# Reading swaps in an antibody against a bacteriophage protein

The target is a bacteriophage protein from the Acinetobacter calcoaceticus/baumannii complex.

Target sequence: MLVFGYIETLDVIDSNGDKSQLEKCRIDSNEAVYTQGDLEGIHIGNMLIRTYSDGFTERFKIIGISGPTLIPGVKKIEVVEV

Starting antibody Fv, numbered sequentially along each of its heavy and light chains: VH: EVQLVESGAEVKKPGSSVKVSCKASGDNFSRRLTSWVRQAPGQGLEWMGGIIPHLGTPNYAQKFQGRVTITADESTSTAYMELSSLRSEDTAVYYCARKERERTGGSGYINAMIVWGQGTTVTVSS VL: QSALTQPASVSGSLGQSVTISCTGSSSNIGAYGAVSWYQQHPGKAPNLMIYDSFRFSGVSNRFSGSKSGNTASLTISGLQAEDEADYYCSSYASPETYVFGGGTKLTVL

Here is the predicted structure of the unmutated complex.
């Protein structure tokens, strides 16, 4: 049985360059991040950084934060890989 | 497969402007960073700026801020770089280069300038 | 000044190894950006050789890259005549920007 969860933690870089984290993320594409995490303090223009085990990263700029998805507790963050 | 074809060589007088085009063939023009890199004779590479067309707002190196304008036309998959107030020191080859999203041997992706145009020679002389 | 510092030139004999350094700061090499190495022969556009430790497709295993702290290194083993070229490091600095080192001319003796 294949199970997909919201298990990734992404680094967040805000407009001031301050670092924080967004927990409980799922990334299936380079166009959106889905999360059950708390979006307080996270805004359009902030950067999300995904780091792989070998140290390589993907960087995303937030271009939209959608309202509730059809799945309770899951929010959609629209991104462009930068 | 992506190819970048730049416009032809230019000869300009000091004080004028030049606009170089970079036409991309292939996919993903809108969502990829196109950069402009110049190289004066016998000198190193200088990144001038770049644009991700979908985002619309270019980024510029501080050295060129105020003199360079980078734009993109998604309908023709063409990026443009315009440099104003030309001086003899602006004589250089101007490259466009595109960041591509290729997998590493591991889990991640390459975020480097993989595809380069052929270069456009701009000569500024009186 | 955010320039990456490279030696202006390095040299080595055929069959030997050389290392080209690229020193920056926590804001470029030490940040979330990756370091790339480009080879440029006269009259030609640069070619991507190395992205951090990853060797780009078609690049000889004689080329390797490493990074420690704010310094990246390109090592070329078993030097051959065709390795004589200019080499540039580059960092993908935040946000959405690149910086280049000043370049290193490699001479094969």
């Amino acid at each position: 049985m294949l199970v997909f969860g919201y298990i990734e933690t992404l680094d967040v870089i805000d407009s001031n360059g301050d670092k924080s984290q967004l927990e409980k993320c799922r990334i299936d594409s380079n166009e959106a991040v889905y999360t059950q995490g708390d979006l307080e303090g996270i805004h359009i223009g902030n950067m999300l950084i995904r780091t792989y085990s070998d140290g390589f990263t993907e960087r995303f700029k937030i271009i939209g934060i959608s309202g509730p998805t059809l799945i309770p507790g899951v929010k959609k963050i629209e991104v462009v890989e930068v | 497969e992506v190819q970048l074809v730049e416009s032809g060589a230019e000869v300009k007088k000091p004080g004028s402007s030049v606009k170089v085009s970079c036409k991309a063939s292939g996919d993903n023009f809108s969502r990829r960073l196109t950069s402009w890199v110049r190289q004066a004779p016998g000198q190193g590479l200088e990144w001038m700026g770049g644009i991700i067309p979908h985002l619309g707002t270019p980024n510029y190196a501080q050295k060129f801020q105020g003199r360079v304008t980078i734009t993109a036309d998604e309908s023709t998959s063409t990026a443009y770089m315009e440099l104003s107030s030309l001086r003899s020191e602006d004589t250089a080859v101007y490259y466009c280069a595109r960041k591509e999203r290729e997998r590493t041997g591991g889990s991640g992706y390459i975020n480097a300038m993989i595809v380069w145009g052929q270069g456009t020679t701009v000569t500024v002389s009186s | 000044q955010s320039a990456l510092t490279q030696p202006a030139s390095v040299s080595g004999s055929l069959g030997q190894s050389v290392t080209i350094s690229c020193t920056g700061s926590s804001s470029n090499i030490g940040a979330y950006g990756a370091v790339s190495w480009y080879q440029q022969h006269p009259g030609k556009a640069p070619n991507l050789m190395i992205y951090d430790s990853f060797r780009f497709s078609g690049v000889s295993n004689r080329f390797s890259g490493s990074k420690s702290g704010n310094t990246a290194s390109l090592t070329i083993s078993g030097l051959q005549a065709e390795d004589e070229a200019d080499y540039y490091c580059s960092s993908y600095a935040s946000p959405e920007t690149y910086v280049f080192g000043g370049g290193t001319k490699l001479t094969v003796l």

Every structure and change in binding described here is predicted, not measured.

## Heavy CDR3

The first variant swaps heavy Gly108 to Arg, and it is predicted to bind tighter than the starting antibody. Glycine only grazes target Tyr52 and Phe56. Arginine lies against both rings and forms a salt bridge with target Asp54, although heavy Ser107 loses its own contact with target Tyr52. A long side chain with a positive tip probably suits this mix of aromatic and acidic residues. Arg108 joins the parent sequence, the best design so far, on which the next swap is made.

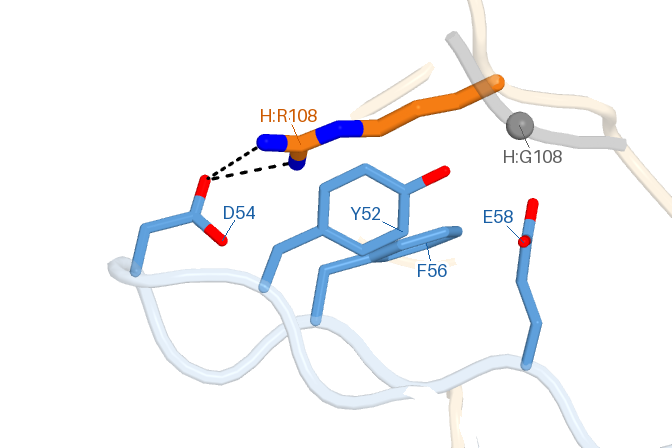
Heavy Gly108 to Arg, with the old residue gray, the new one orange, and target Tyr52, Asp54, Phe56 and Glu58 blue. The close-ups each come from a single predicted structure, whose polar contacts are dashed; the text goes by what most predictions agree on, which may be fewer bonds.

With heavy Lys99 to Ile, predicted affinity goes down sharply. The lysine only brushes target Val82, and the variant cannot be placed reliably on the target. So faint a contact does not explain so large a loss. Lys99 stays.

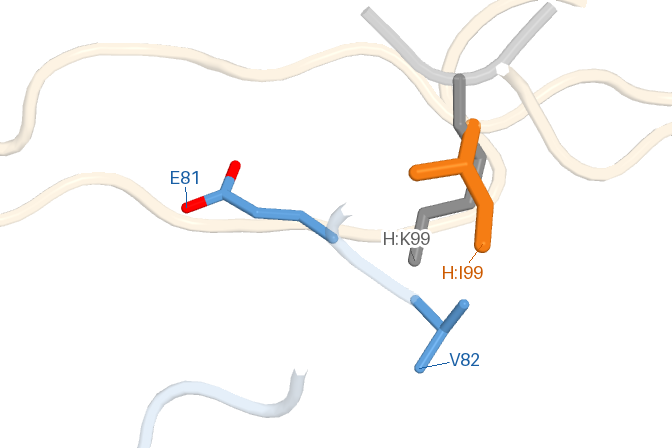
Heavy Lys99 to Ile, shown with target Glu81 and Val82.

Following heavy Arg101 to Leu, computed affinity decreases relative to the parent sequence. Arginine lightly touches target Ser29 and Asn30, whereas leucine makes no lasting contact. A shorter, nonpolar side chain may be a poor match for this polar patch.

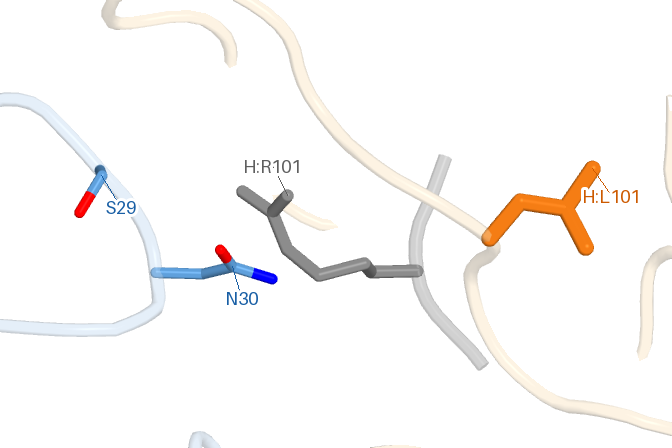
Heavy Arg101 to Leu, beside target Ser29 and Asn30.

The swap of heavy Thr104 to Val is classed as affinity-reducing in the prediction. Neither residue holds a contact with the target. Elsewhere, light Tyr51 and Phe54 leave target Phe56, while heavy Arg31 and light Tyr32 find new partners. Replacing a hydroxyl with a methyl may therefore act indirectly, through the way the loops sit.

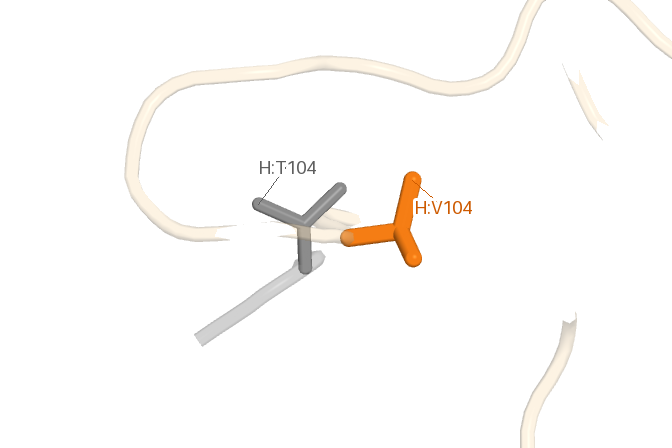
Heavy Thr104 to Val, with no target residue near enough to draw.

If heavy Arg108 is changed to Tyr, affinity is expected to decrease. Tyrosine still rests against target Tyr52 and Phe56, but the salt bridge to target Asp54 is gone. This suggests that arginine's charge adds something beyond covering the rings.

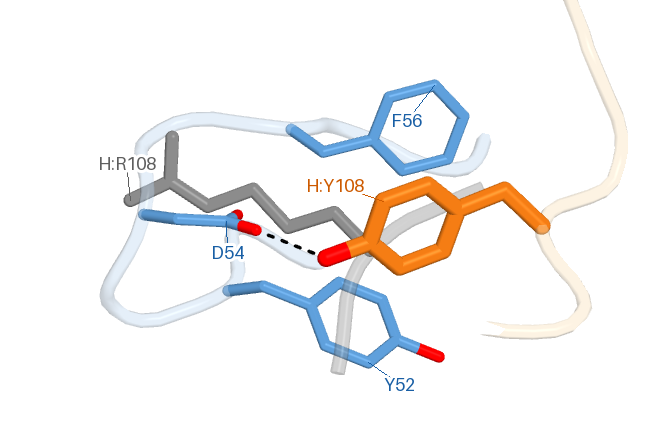
Heavy Arg108 to Tyr, with target Tyr52, Asp54 and Phe56.

Once heavy Arg108 is swapped to Pro, the antibody is predicted to bind far more loosely. No trustworthy bound structure emerges, so there are no new contacts to compare. Proline cannot supply arginine's reach or charge, and its ring may also distort the loop's backbone. The parent sequence keeps Arg108.

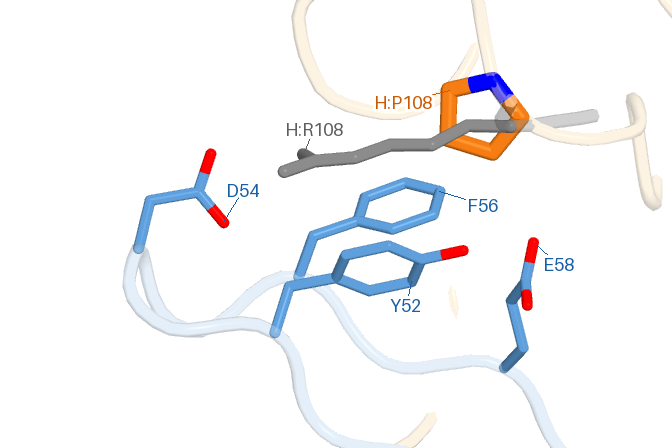
Heavy Arg108 to Pro, laid onto the parent's pose, with target Tyr52, Asp54, Phe56 and Glu58.

## The light and heavy CDR3 loops

Set against the parent sequence, the light Tyr92 to Leu variant is modelled as binding tighter. Tyrosine leans on target Arg59, while leucine only skims that residue and target Met47. The antibody also shifts: heavy Arg101 meets target Glu81, light Tyr32 meets target Met47, and light Tyr51 forms a hydrogen bond with target Arg59. The smaller side chain may help by letting other residues settle against the target. Leu92 is carried forward.

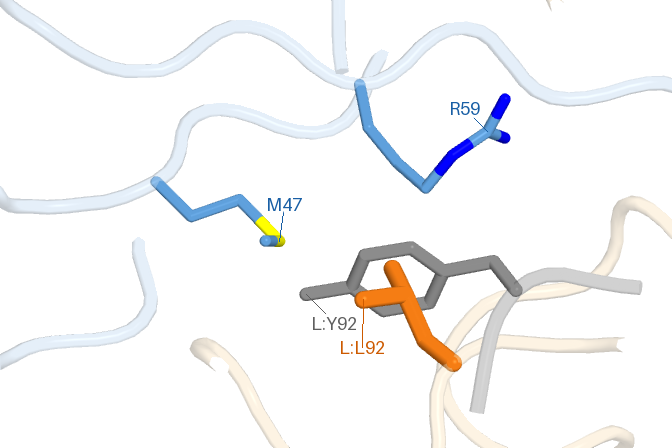
Light Tyr92 to Leu, near target Met47 and Arg59.

With heavy Ser107 to Asp, predicted affinity holds about steady. Serine has no stable contact here, and aspartate only grazes target Tyr52, while light Leu92 settles against target Met47. Position 107 seems peripheral enough to tolerate the charge. The parent sequence keeps serine.

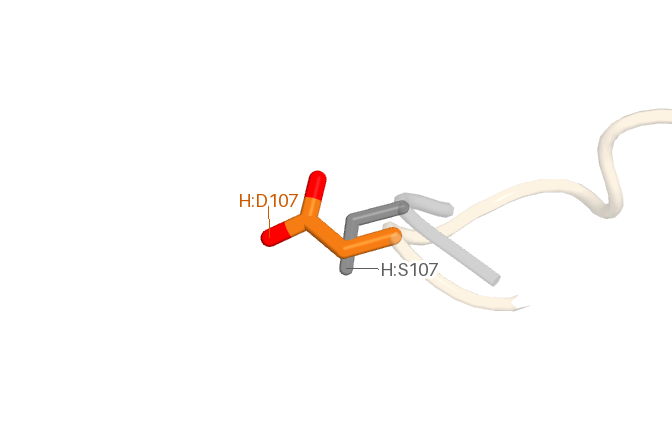
Heavy Ser107 to Asp, with no target residue close enough to show.

After light Pro95 to Ser, modelled affinity decreases from that of the parent sequence. Proline sits against target Ile13, and serine gives up that nonpolar contact. Heavy Arg101 also loses its packing against target Glu81, though light Tyr32 and Glu96 gain contacts. Proline probably contributes both a hydrophobic surface and a restraint on loop shape, and it stays.

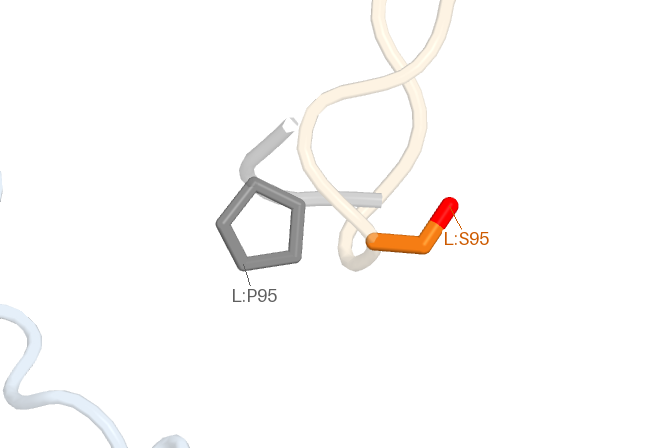
Light Pro95 to Ser, with no target residue within drawing range.

## Heavy CDR2

The prediction classes heavy His54 to Ile as affinity-enhancing. Histidine touches target Ile63, whereas isoleucine rests on target Val80. Heavy Leu55 makes the same move, heavy Ile52 reaches target Val82, and heavy Arg31 meets target Glu31. Heavy Arg101 and Asn111 give up packing against target Glu81. The likely benefit is a cluster of aliphatic side chains over the two valines at the target's C-terminal end. Ile54 enters the parent sequence.

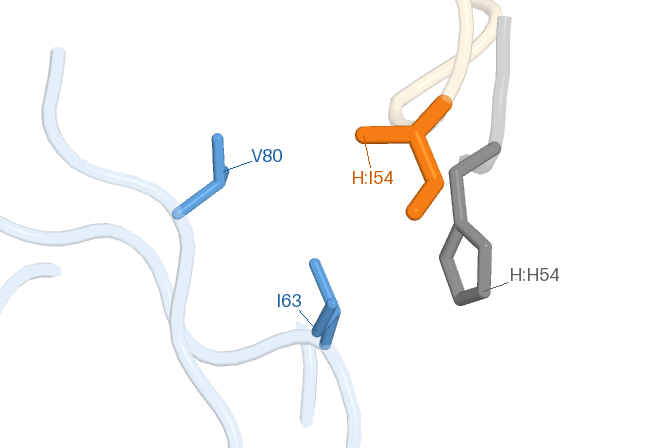
Heavy His54 to Ile, with target Ile63 and Val80.

## Heavy CDR3 and CDR1

If heavy Arg108 is returned to Gly, affinity is expected to decrease greatly. Glycine keeps neither the contacts with target Tyr52 and Phe56 nor the salt bridge to target Asp54. Light Tyr32 also comes away from target Ile13 and Ile49, so the arginine may help seat the light chain too.

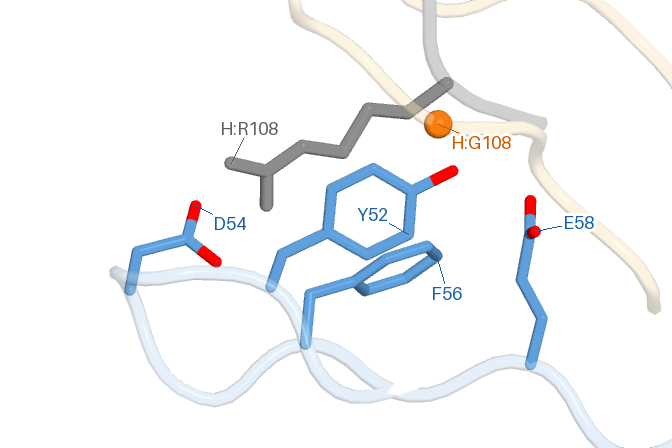
Heavy Arg108 to Gly, with target Tyr52, Asp54, Phe56 and Glu58.

Once heavy Arg101 is swapped to Tyr, predicted binding becomes much looser. In the current parent sequence, arginine touches target Asn30 and forms a salt bridge with target Glu81. Tyrosine touches both and donates a hydrogen bond to the glutamate's backbone, but cannot pair with its charge. Among other changes, heavy Ile54 slips from target Val80 to Ile63. Together with the leucine variant, this points to a preference for a long, positive side chain.

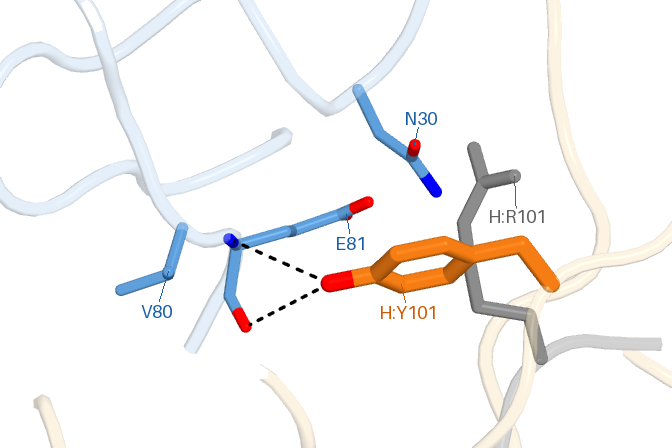
Heavy Arg101 to Tyr, beside target Asn30, Val80 and Glu81.

Compared with the parent sequence, the heavy Arg108 to Ser variant is computed to bind far more weakly. Serine still touches target Phe56 but reaches neither target Tyr52 nor Asp54, and light Tyr32 again leaves target Ile13 and Ile49. The variants at this position suggest that bulk and charge both matter.

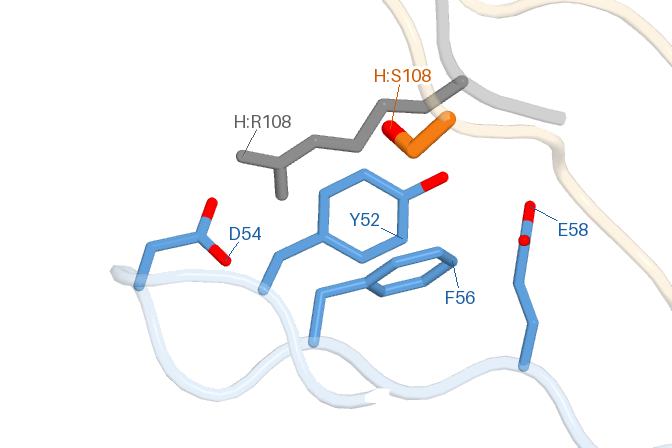
Heavy Arg108 to Ser, with target Tyr52, Asp54, Phe56 and Glu58.

With heavy Arg31 to Tyr, in CDR1, predicted affinity goes down steeply. Arginine lies against target Glu31 and Val80 and forms a hydrogen bond with the backbone of target Val79. Tyrosine keeps only the Val80 contact. Elsewhere, heavy Ile54 loses that valine, and light Asp52 comes close to the similarly charged target Asp54. A rigid, neutral ring probably cannot replace a flexible, positive hydrogen bond donor next to a glutamate. Arg31 stays.

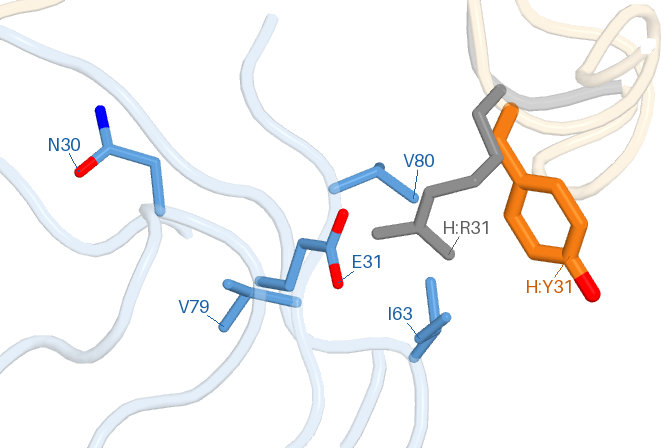
Heavy Arg31 to Tyr, with target Asn30, Glu31, Ile63, Val79 and Val80.

## Light CDR3

Following light Tyr98 to Glu, computed affinity decreases relative to the parent sequence. Tyrosine forms a hydrogen bond with target Arg59. Glutamate, despite its complementary charge, makes no lasting contact, perhaps because it is too short. Heavy CDR2 also slides, with Ile54 and Leu55 moving from target Val80 to Ile63. Tyr98 is retained.

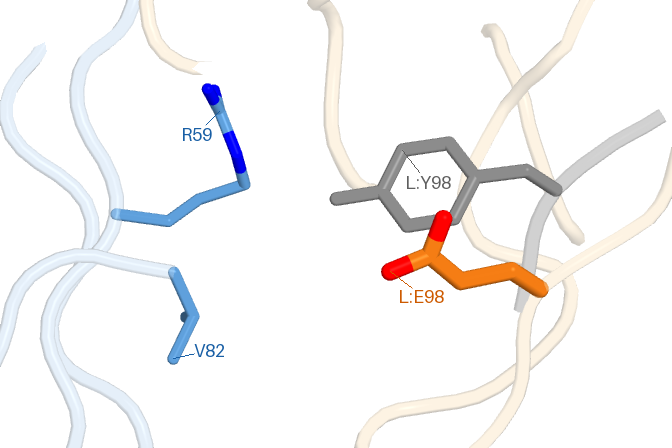
Light Tyr98 to Glu, near target Arg59 and Val82.

## The whole interface

The best design overall carries heavy Gly108 to Arg, light Tyr92 to Leu and heavy His54 to Ile. It is predicted to bind far better than the starting antibody, and its interface is modelled with confidence.

Final sequence: VH: EVQLVESGAEVKKPGSSVKVSCKASGDNFSRRLTSWVRQAPGQGLEWMGGIIPILGTPNYAQKFQGRVTITADESTSTAYMELSSLRSEDTAVYYCARKERERTGGSRYINAMIVWGQGTTVTVSS VL: QSALTQPASVSGSLGQSVTISCTGSSSNIGAYGAVSWYQQHPGKAPNLMIYDSFRFSGVSNRFSGSKSGNTASLTISGLQAEDEADYYCSSLASPETYVFGGGTKLTVL

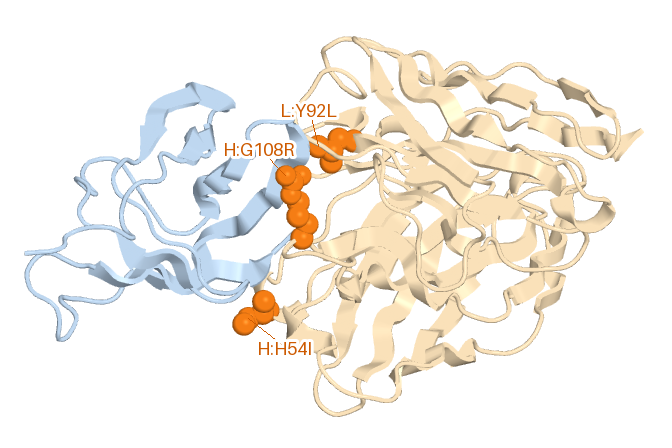
The final complex, with the target pale blue, the antibody pale orange, and the side chains that differ from the start as orange spheres.

Against this target, the predictions favor arginines beside acidic residues. Heavy Arg108 covers target Tyr52 and Phe56 while pairing with target Asp54. Heavy Arg101 pairs with target Glu81, and heavy Arg31 spans target Glu31 and the backbone of target Val79. Over target Val80 and Val82, they favor an aliphatic surface, with heavy Ile54 alongside Ile52 and Leu55.

In the light chain, they favor leucine over tyrosine at 92, proline at 95, and a tyrosine at 98 that reaches target Arg59. Light Tyr32, Tyr51 and Phe54 add aromatic packing, and light Glu96 pairs with target Lys61, though no swap tests these positions.

The predictions argue against trading the three heavy arginines for neutral residues, even aromatic ones that preserve some packing. They also disfavor branched, nonpolar replacements for heavy Lys99 and Thr104, whose importance is not evident from their direct contacts.